# Side-chain replacements in an antibody Fv modelled against a gamma-butyrobetaine hydroxylase-like domain

The target was a gamma-butyrobetaine hydroxylase-like N-terminal domain-containing protein from Pseudomonadota.

Target sequence: MSLTTPLPARLTVHRQTRVLEIVFEDGASFRIPFELMRVYSPSAEVRGHGPGQETLQTGKREVLIDALEPVGNYAVQPTFSDGHDTGIFTWEYLYFLGAEQDRLWSEYLSRLAKAGANRETPVPQQGAGGTGGCGHGARHDH

Starting Fv, with heavy (HC) and light (LC) chains each numbered sequentially: VH: EVQLVQSGAEVKKPGESLRISCKGSGYTFEGYFISWVRQMPGKGLEWMGRIFAYISSTNYSPSFQGHVTLSADKSISTAYLQWSSLKASDTAIYYCARIAEYYRLAFDSWGQGTLVTVSS VL: DIQMTQSPSSLSASVGDRVTITCRASQSVKKFFNWYQQKPGKAPKLLIYAASKLLSGVPSRFSGRLSGTDFTLTISSLQPEDFATYYCQQVYDVLSTFGQGTKVEIK

Predicted starting complex, target first:
Amino acid sequence: MSLTTPLPARLTVHRQTRVLEIVFEDGASFRIPFELMRVYSPSAEVRGHGPGQETLQTGKREVLIDALEPVGNYAVQPTFSDGHDTGIFTWEYLYFLGAEQDRLWSEYLSRLAKAGANRETPVPQQGAGGTGGCGHGARHDH
Amino acid sequence: EVQLVQSGAEVKKPGESLRISCKGSGYTFEGYFISWVRQMPGKGLEWMGRIFAYISSTNYSPSFQGHVTLSADKSISTAYLQWSSLKASDTAIYYCARIAEYYRLAFDSWGQGTLVTVSS
Amino acid sequence: DIQMTQSPSSLSASVGDRVTITCRASQSVKKFFNWYQQKPGKAPKLLIYAASKLLSGVPSRFSGRLSGTDFTLTISSLQPEDFATYYCQQVYDVLSTFGQGTKVEIK
């Protein structure tokens, strides 16, 4: 069990295959789909503010990462092609996503199936506040 | 509701060991960092370090490295701050705080603090 | 290490006064910068994150501004409940640092 921060040696955005490649200095190497990052983004839109407040993300199959901005020396903040830019991904969270990606992906597909949703068609979100529906860059506030 | 509840006040002698705790509820504990912050009597806030419980990844302030140990037990949603040998200068209030990514990594929830008094 | 130089260390003001507290970072921290309020005997409370964004429930008399590496907290019309110590903080570096604090006393 590591007690030190996993440090990236290389980080590559592969737009053609829609994966983020991250190679850590300890030799761990992951190819993390942009879609997985988007649907598990550590943001209020996805996680909410408490248990049972998570919002199922749909229609994200084609999402790209348009920009990837460093936060100090310990995280990155991606801008996704759908306008989502509120997730800050630490090296630890990327390690978690990479290491657990098969389990997380299976859980996500199961959630889609149970909701009758899919990866191709976004389902509009409607809140009590009546947020104005922008077809991209929609406000995240749950 | 996000809550961090810390263990109670401690009175110790120099050279004794101590572990104080911070229990999180109302969120997925192991998916967030917990930071520890010291406040000596009449003084300001000092960041001590942080831990990510999923893999027990830690970062320490240079001022505290080697003096304290951060650990966590994700099965009971608890972070720990530990000394193997207390000094009188460790007398302070110790806070735990959660780092919230969606508030640009601000510390959005704080424990109530644990007073540690070290006196001969 | 990124140092946060906060000033003044203390001030006294009357109810209704405009109060400004400044904090200078030793290098750019972009918007990874926060303000906290701490009342005696209580844990700190987040007021402002991302340099200028008020947390829900914080009165609109509080505001934050940044210019380069200079950050300001302004209380536009000081109220009796604003007696407290205020701390700035950067979280751009993994080694987070706080300013020294500014104690605000109401005359």

All structures and binding effects described here were computed, and none should be taken as an experimental measurement.

## 1. HC R50V

HC R50, in CDR-H2, made only marginal contact with target Y74 and E92 in the starting design. On replacement with valine, the predicted grip on the target loosened.

The variant yielded no reliable pose, so its contacts could not be assessed. A short, uncharged side chain may have been a poor match for a position facing the acidic E92. The starting design remained the running best.

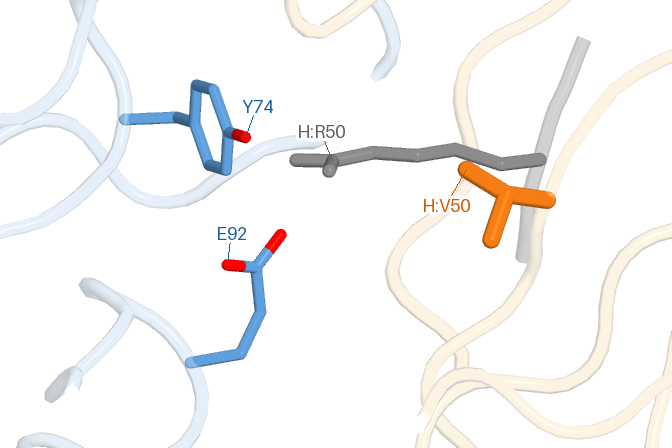
HC R50V with target Y74 and E92, showing the old side chain in gray, the new one in orange and target residues in blue. Each close-up shows one of several predicted models, with close polar atoms joined by dashes; the text goes by what most predictions agree on, which may be fewer bonds.

## 2. HC S56T

HC S56, also in CDR-H2, grazed S2 and L3 at the target's N-terminus. As far as predicted binding went, S56T was neutral.

The threonine had no persistent target contact, while HC R50 formed a salt bridge with target E92. This peripheral position apparently tolerated an extra methyl group without benefiting from it. The replacement was not kept.

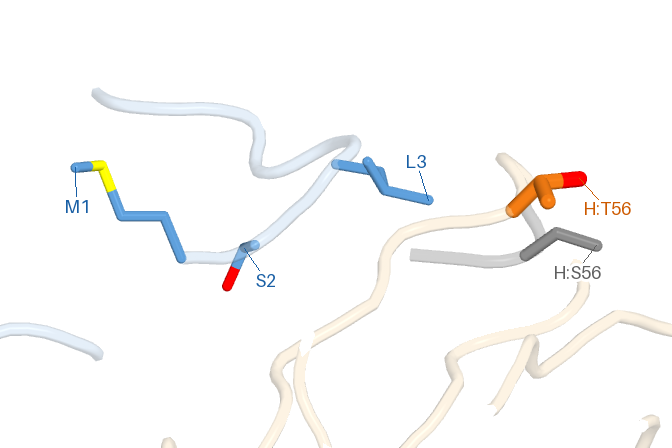
HC S56T with target M1, S2 and L3.

## 3. HC N59Y

HC N59, in CDR-H2, hydrogen-bonded to T5 in the target's N-terminal loop. In the N59Y variant, the modelled association with the target was stronger than in the running best.

The tyrosine only brushed T5, and the framework residue HC V2 gained contact with target P51. The local contacts did not explain the improvement, although the asparagine's hydrogen bond was evidently dispensable. N59Y was carried forward in the new running best.

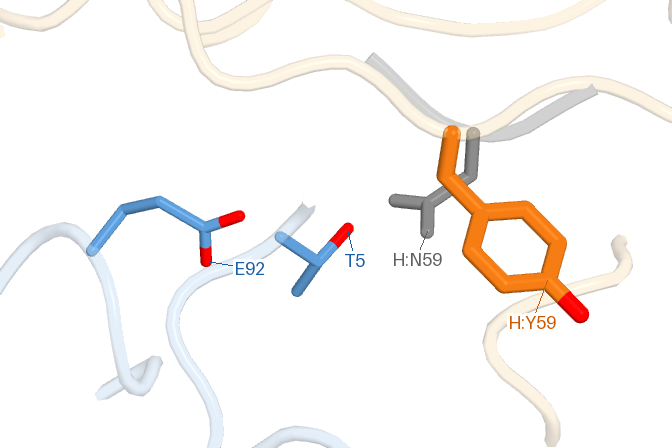
HC N59Y with target T5 and E92.

## 4. LC V91I

LC V91, in CDR-L3, formed a hydrogen bond to target Y74 through its backbone. With isoleucine at this position, the predicted binding verdict worsened.

The hydrogen bond persisted, leaving no change in contacts to account for the decline. Since the bond used the main chain, a larger side chain offered it nothing and may have crowded the loop. Valine was retained.

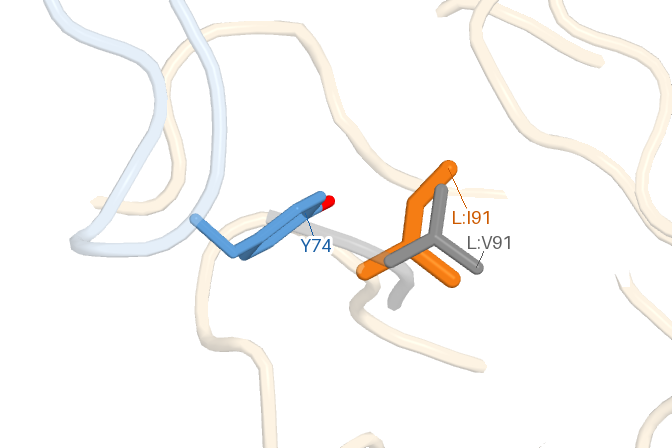
LC V91I with target Y74.

## 5. HC S57V

HC S57, in CDR-H2, lay against target E92 and hydrogen-bonded to it. With S57V, the binder was predicted to grip the target far worse.

No dependable pose emerged. Valine lacks a hydroxyl and is bulkier than serine, so it probably deprived the E92 carboxylate of a partner while pressing nonpolar atoms against it. Serine was retained.

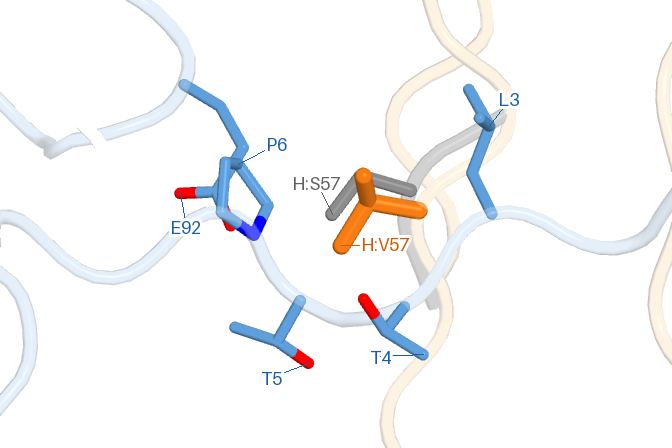
HC S57V with target L3, T4, T5, P6 and E92.

## 6. LC F32V

LC F32, in CDR-L1, rested on a hydrophobic patch formed by target V71 and I88. For F32V, the computed verdict on binding was unfavorable.

The valine made no lasting target contact, and the pose shifted. HC E101 lost its salt bridge with target R47 and its contact with target P42, and HC T58 lost a backbone hydrogen bond to target T5. HC Y54 gained packing against target Y95 and HC Y59 a hydrogen bond to target E92, but these did not compensate. Removing the ring probably withdrew a support that helped orient the whole Fv. The replacement was discarded.

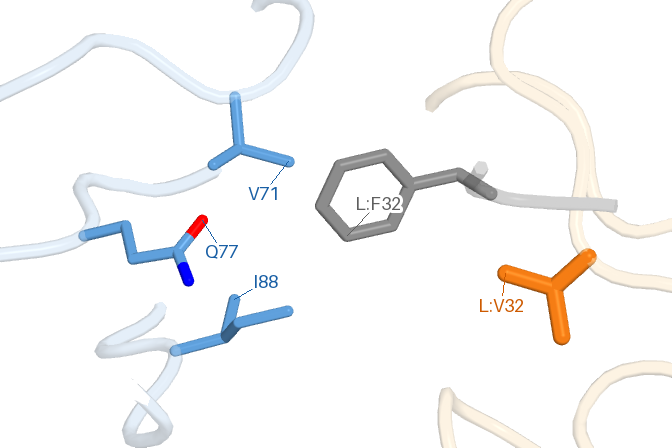
LC F32V with target V71, Q77 and I88.

## 7. HC Y32H

HC Y32, in CDR-H1, hydrogen-bonded to R47 in a target helix. The modelled grip of the Y32H variant on the target loosened.

Histidine preserved the hydrogen bond, but the salt bridge between HC E101 and the same arginine disappeared. The shorter side chain may have held R47 in a position less suited to that ion pair. Tyrosine was retained.

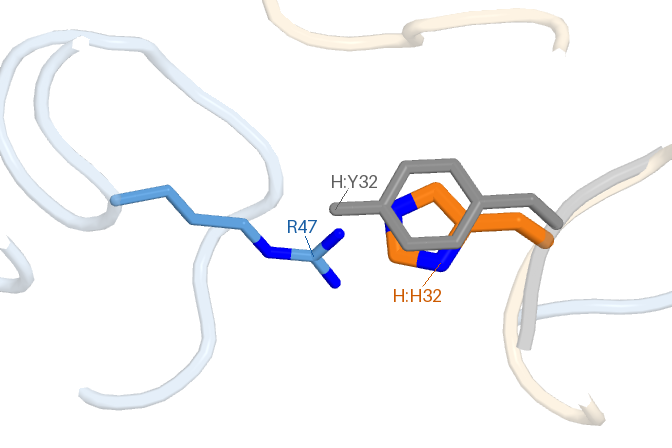
HC Y32H with target R47.

## 8. LC F32M

LC F32, whose ring covered target V71 and I88, was next replaced with methionine. In terms of predicted binding, F32M was detrimental.

Methionine reached both residues, yet the salt bridge from HC E101 to target R47 was again lost. Together with trial 6, this suggested that hydrophobicity alone was insufficient and that the broad, rigid ring seated the binder better than a short or flexible side chain. Phenylalanine was retained.

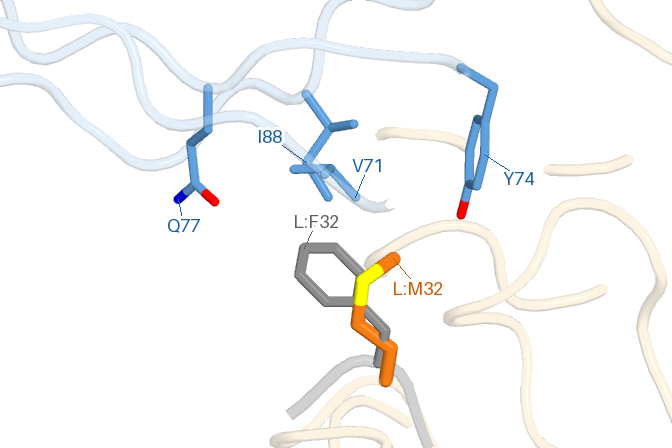
LC F32M with target V71, Y74, Q77 and I88.

## 9. HC R50L

In the running best, HC R50 lay against target Y74 and formed a salt bridge with target E92. In the R50L variant, the computed association with the target was weaker.

Leucine did not engage the target consistently. HC Y59 now packed against and hydrogen-bonded to target E92, while HC T58 lost its backbone hydrogen bond to target T5. Both aliphatic replacements at position 50 had thus reduced predicted binding, which pointed to a need for arginine's reach, its charge or both. The running best was unchanged.

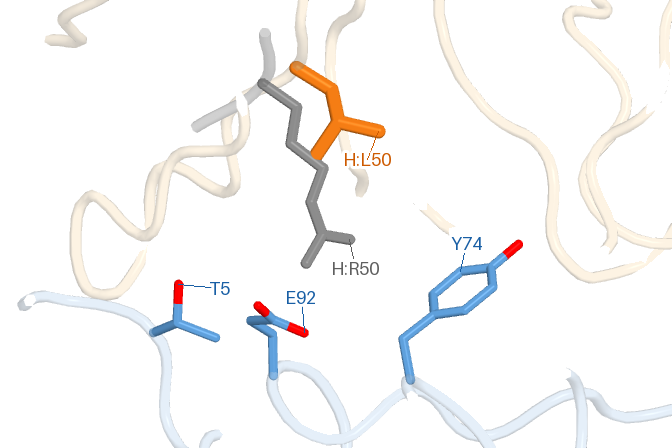
HC R50L with target T5, Y74 and E92.

## 10. HC I55V

HC I55, in CDR-H2, made nonpolar contact with target P6 and Y95. After replacement with valine, the predicted binding verdict worsened.

Valine touched the same residues, and the only contact lost was the distant one between HC V2 and target P51. The smaller side chain may have filled the space less completely, but the contacts did not establish this. Isoleucine was retained.

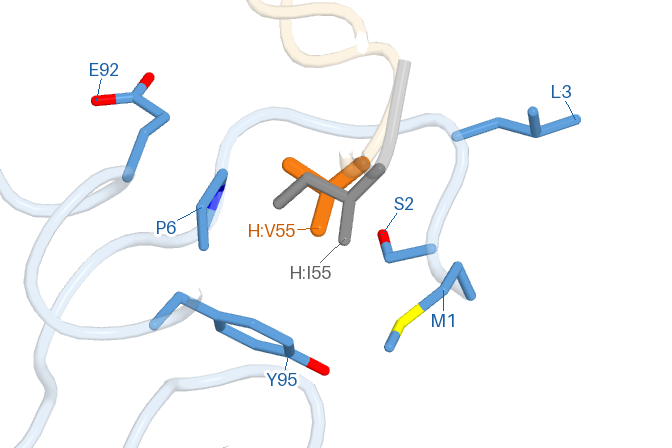
HC I55V with target M1, S2, L3, P6, E92 and Y95.

## 11. LC Y92N

LC Y92, in CDR-L3, lay across target V71 and G72 and shared a main-chain hydrogen bond with G72. With Y92N, the binder was expected to grip the target less well.

Asparagine gave up these contacts and instead formed a backbone hydrogen bond to target Y74. HC Y59 gained a hydrogen bond to target E92, and HC E101 lost its salt bridge with target R47. A small amide probably could not substitute for the ring's coverage of this nonpolar surface. The replacement was discarded.

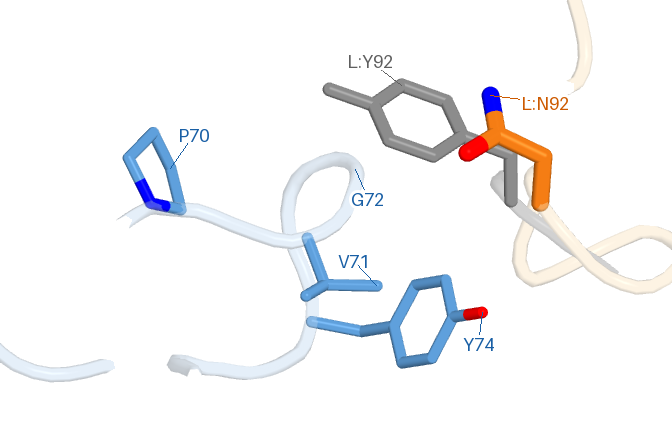
LC Y92N with target P70, V71, G72 and Y74.

## 12. HC R104Y

HC R104, in CDR-H3, hydrogen-bonded to Q77 in a target strand. For R104Y, the predicted verdict on binding was strongly favorable.

The tyrosine exchanged that bond for packing against target I88, which LC F32 and HC L105 also contacted. An aromatic ring probably suited this hydrophobic patch better than a flexible, charged side chain that is costly to desolvate. R104Y joined N59Y in the new running best.

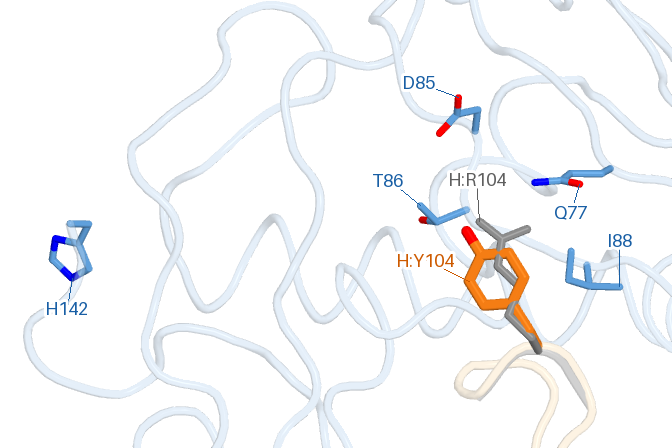
HC R104Y with target Q77, D85, T86, I88 and H142.

## 13. LC D93S

LC D93, in CDR-L3, only skimmed target Y74. The modelled grip of the D93S variant neither tightened nor loosened appreciably.

Serine was equally marginal in its contact with Y74, suggesting that the negative charge mattered little here. The replacement was not kept.

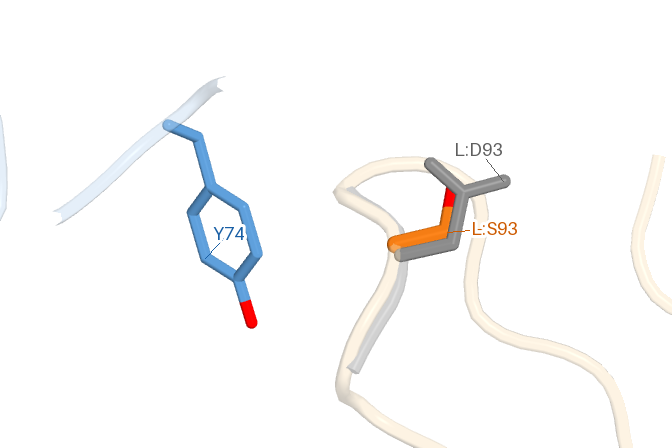
LC D93S with target Y74.

## 14. HC G31I

HC G31, in CDR-H1, had no regular contact with the target. As far as predicted binding went, G31I was beneficial.

Isoleucine packed against F96 in a target helix, and HC S56 gained contact with target S2. The new side chain probably buried aromatic surface that glycine could not reach, without sacrificing an existing interaction. G31I was carried forward.

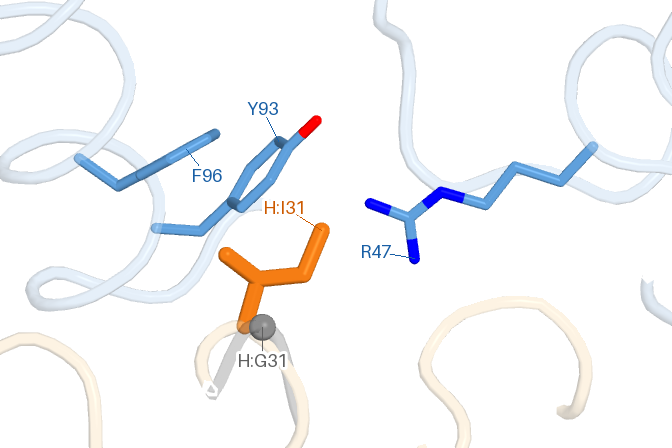
HC G31I with target R47, Y93 and F96.

## Final design and target preferences

The best design overall combined HC G31I, N59Y and R104Y with an unchanged LC. Its predicted binding was far better than that of the starting design, and its interface was modelled with confidence.

Final sequences: VH: EVQLVQSGAEVKKPGESLRISCKGSGYTFEIYFISWVRQMPGKGLEWMGRIFAYISSTYYSPSFQGHVTLSADKSISTAYLQWSSLKASDTAIYYCARIAEYYYLAFDSWGQGTLVTVSS VL: DIQMTQSPSSLSASVGDRVTITCRASQSVKKFFNWYQQKPGKAPKLLIYAASKLLSGVPSRFSGRLSGTDFTLTISSLQPEDFATYYCQQVYDVLSTFGQGTKVEIK

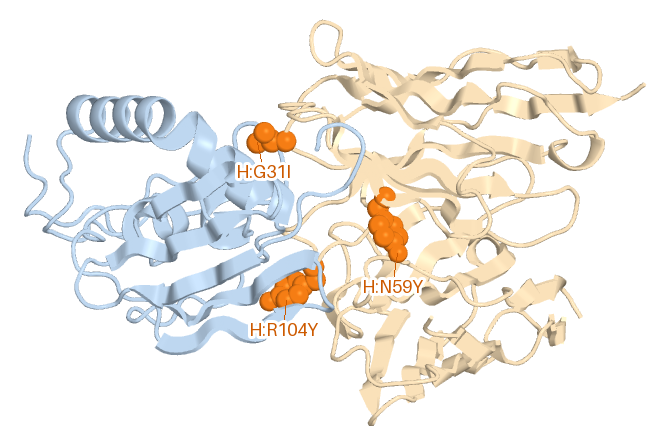
The final complex, with the target in pale blue, the binder in pale orange and side chains that differ from the start as orange spheres.

The predictions favored broad coverage of the target's nonpolar surfaces. The region of target V71, G72 and I88 was best served by aromatic rings at LC 32, LC 92 and HC 104. Isoleucine suited HC 31, against target F96, and HC 55, against target Y95. Tyrosine was also preferred at HC 59, for reasons that remained unclear.

At the target's charged residues, the predictions favored specific polar partners. Target E92 called for a long, basic side chain at HC 50 and a small hydroxyl-bearing one at HC 57. Target R47 was paired with HC Y32 and HC E101, and the salt bridge to E101 was missing in several variants predicted to bind less well.

The changes to avoid, according to the predictions, were aliphatic side chains at HC 50 or HC 57, loss of the rings at LC 32 or LC 92, shorter side chains at HC 32 or HC 55, and added bulk at LC 91. The small polar exchanges at HC 56 and LC 93 made little difference.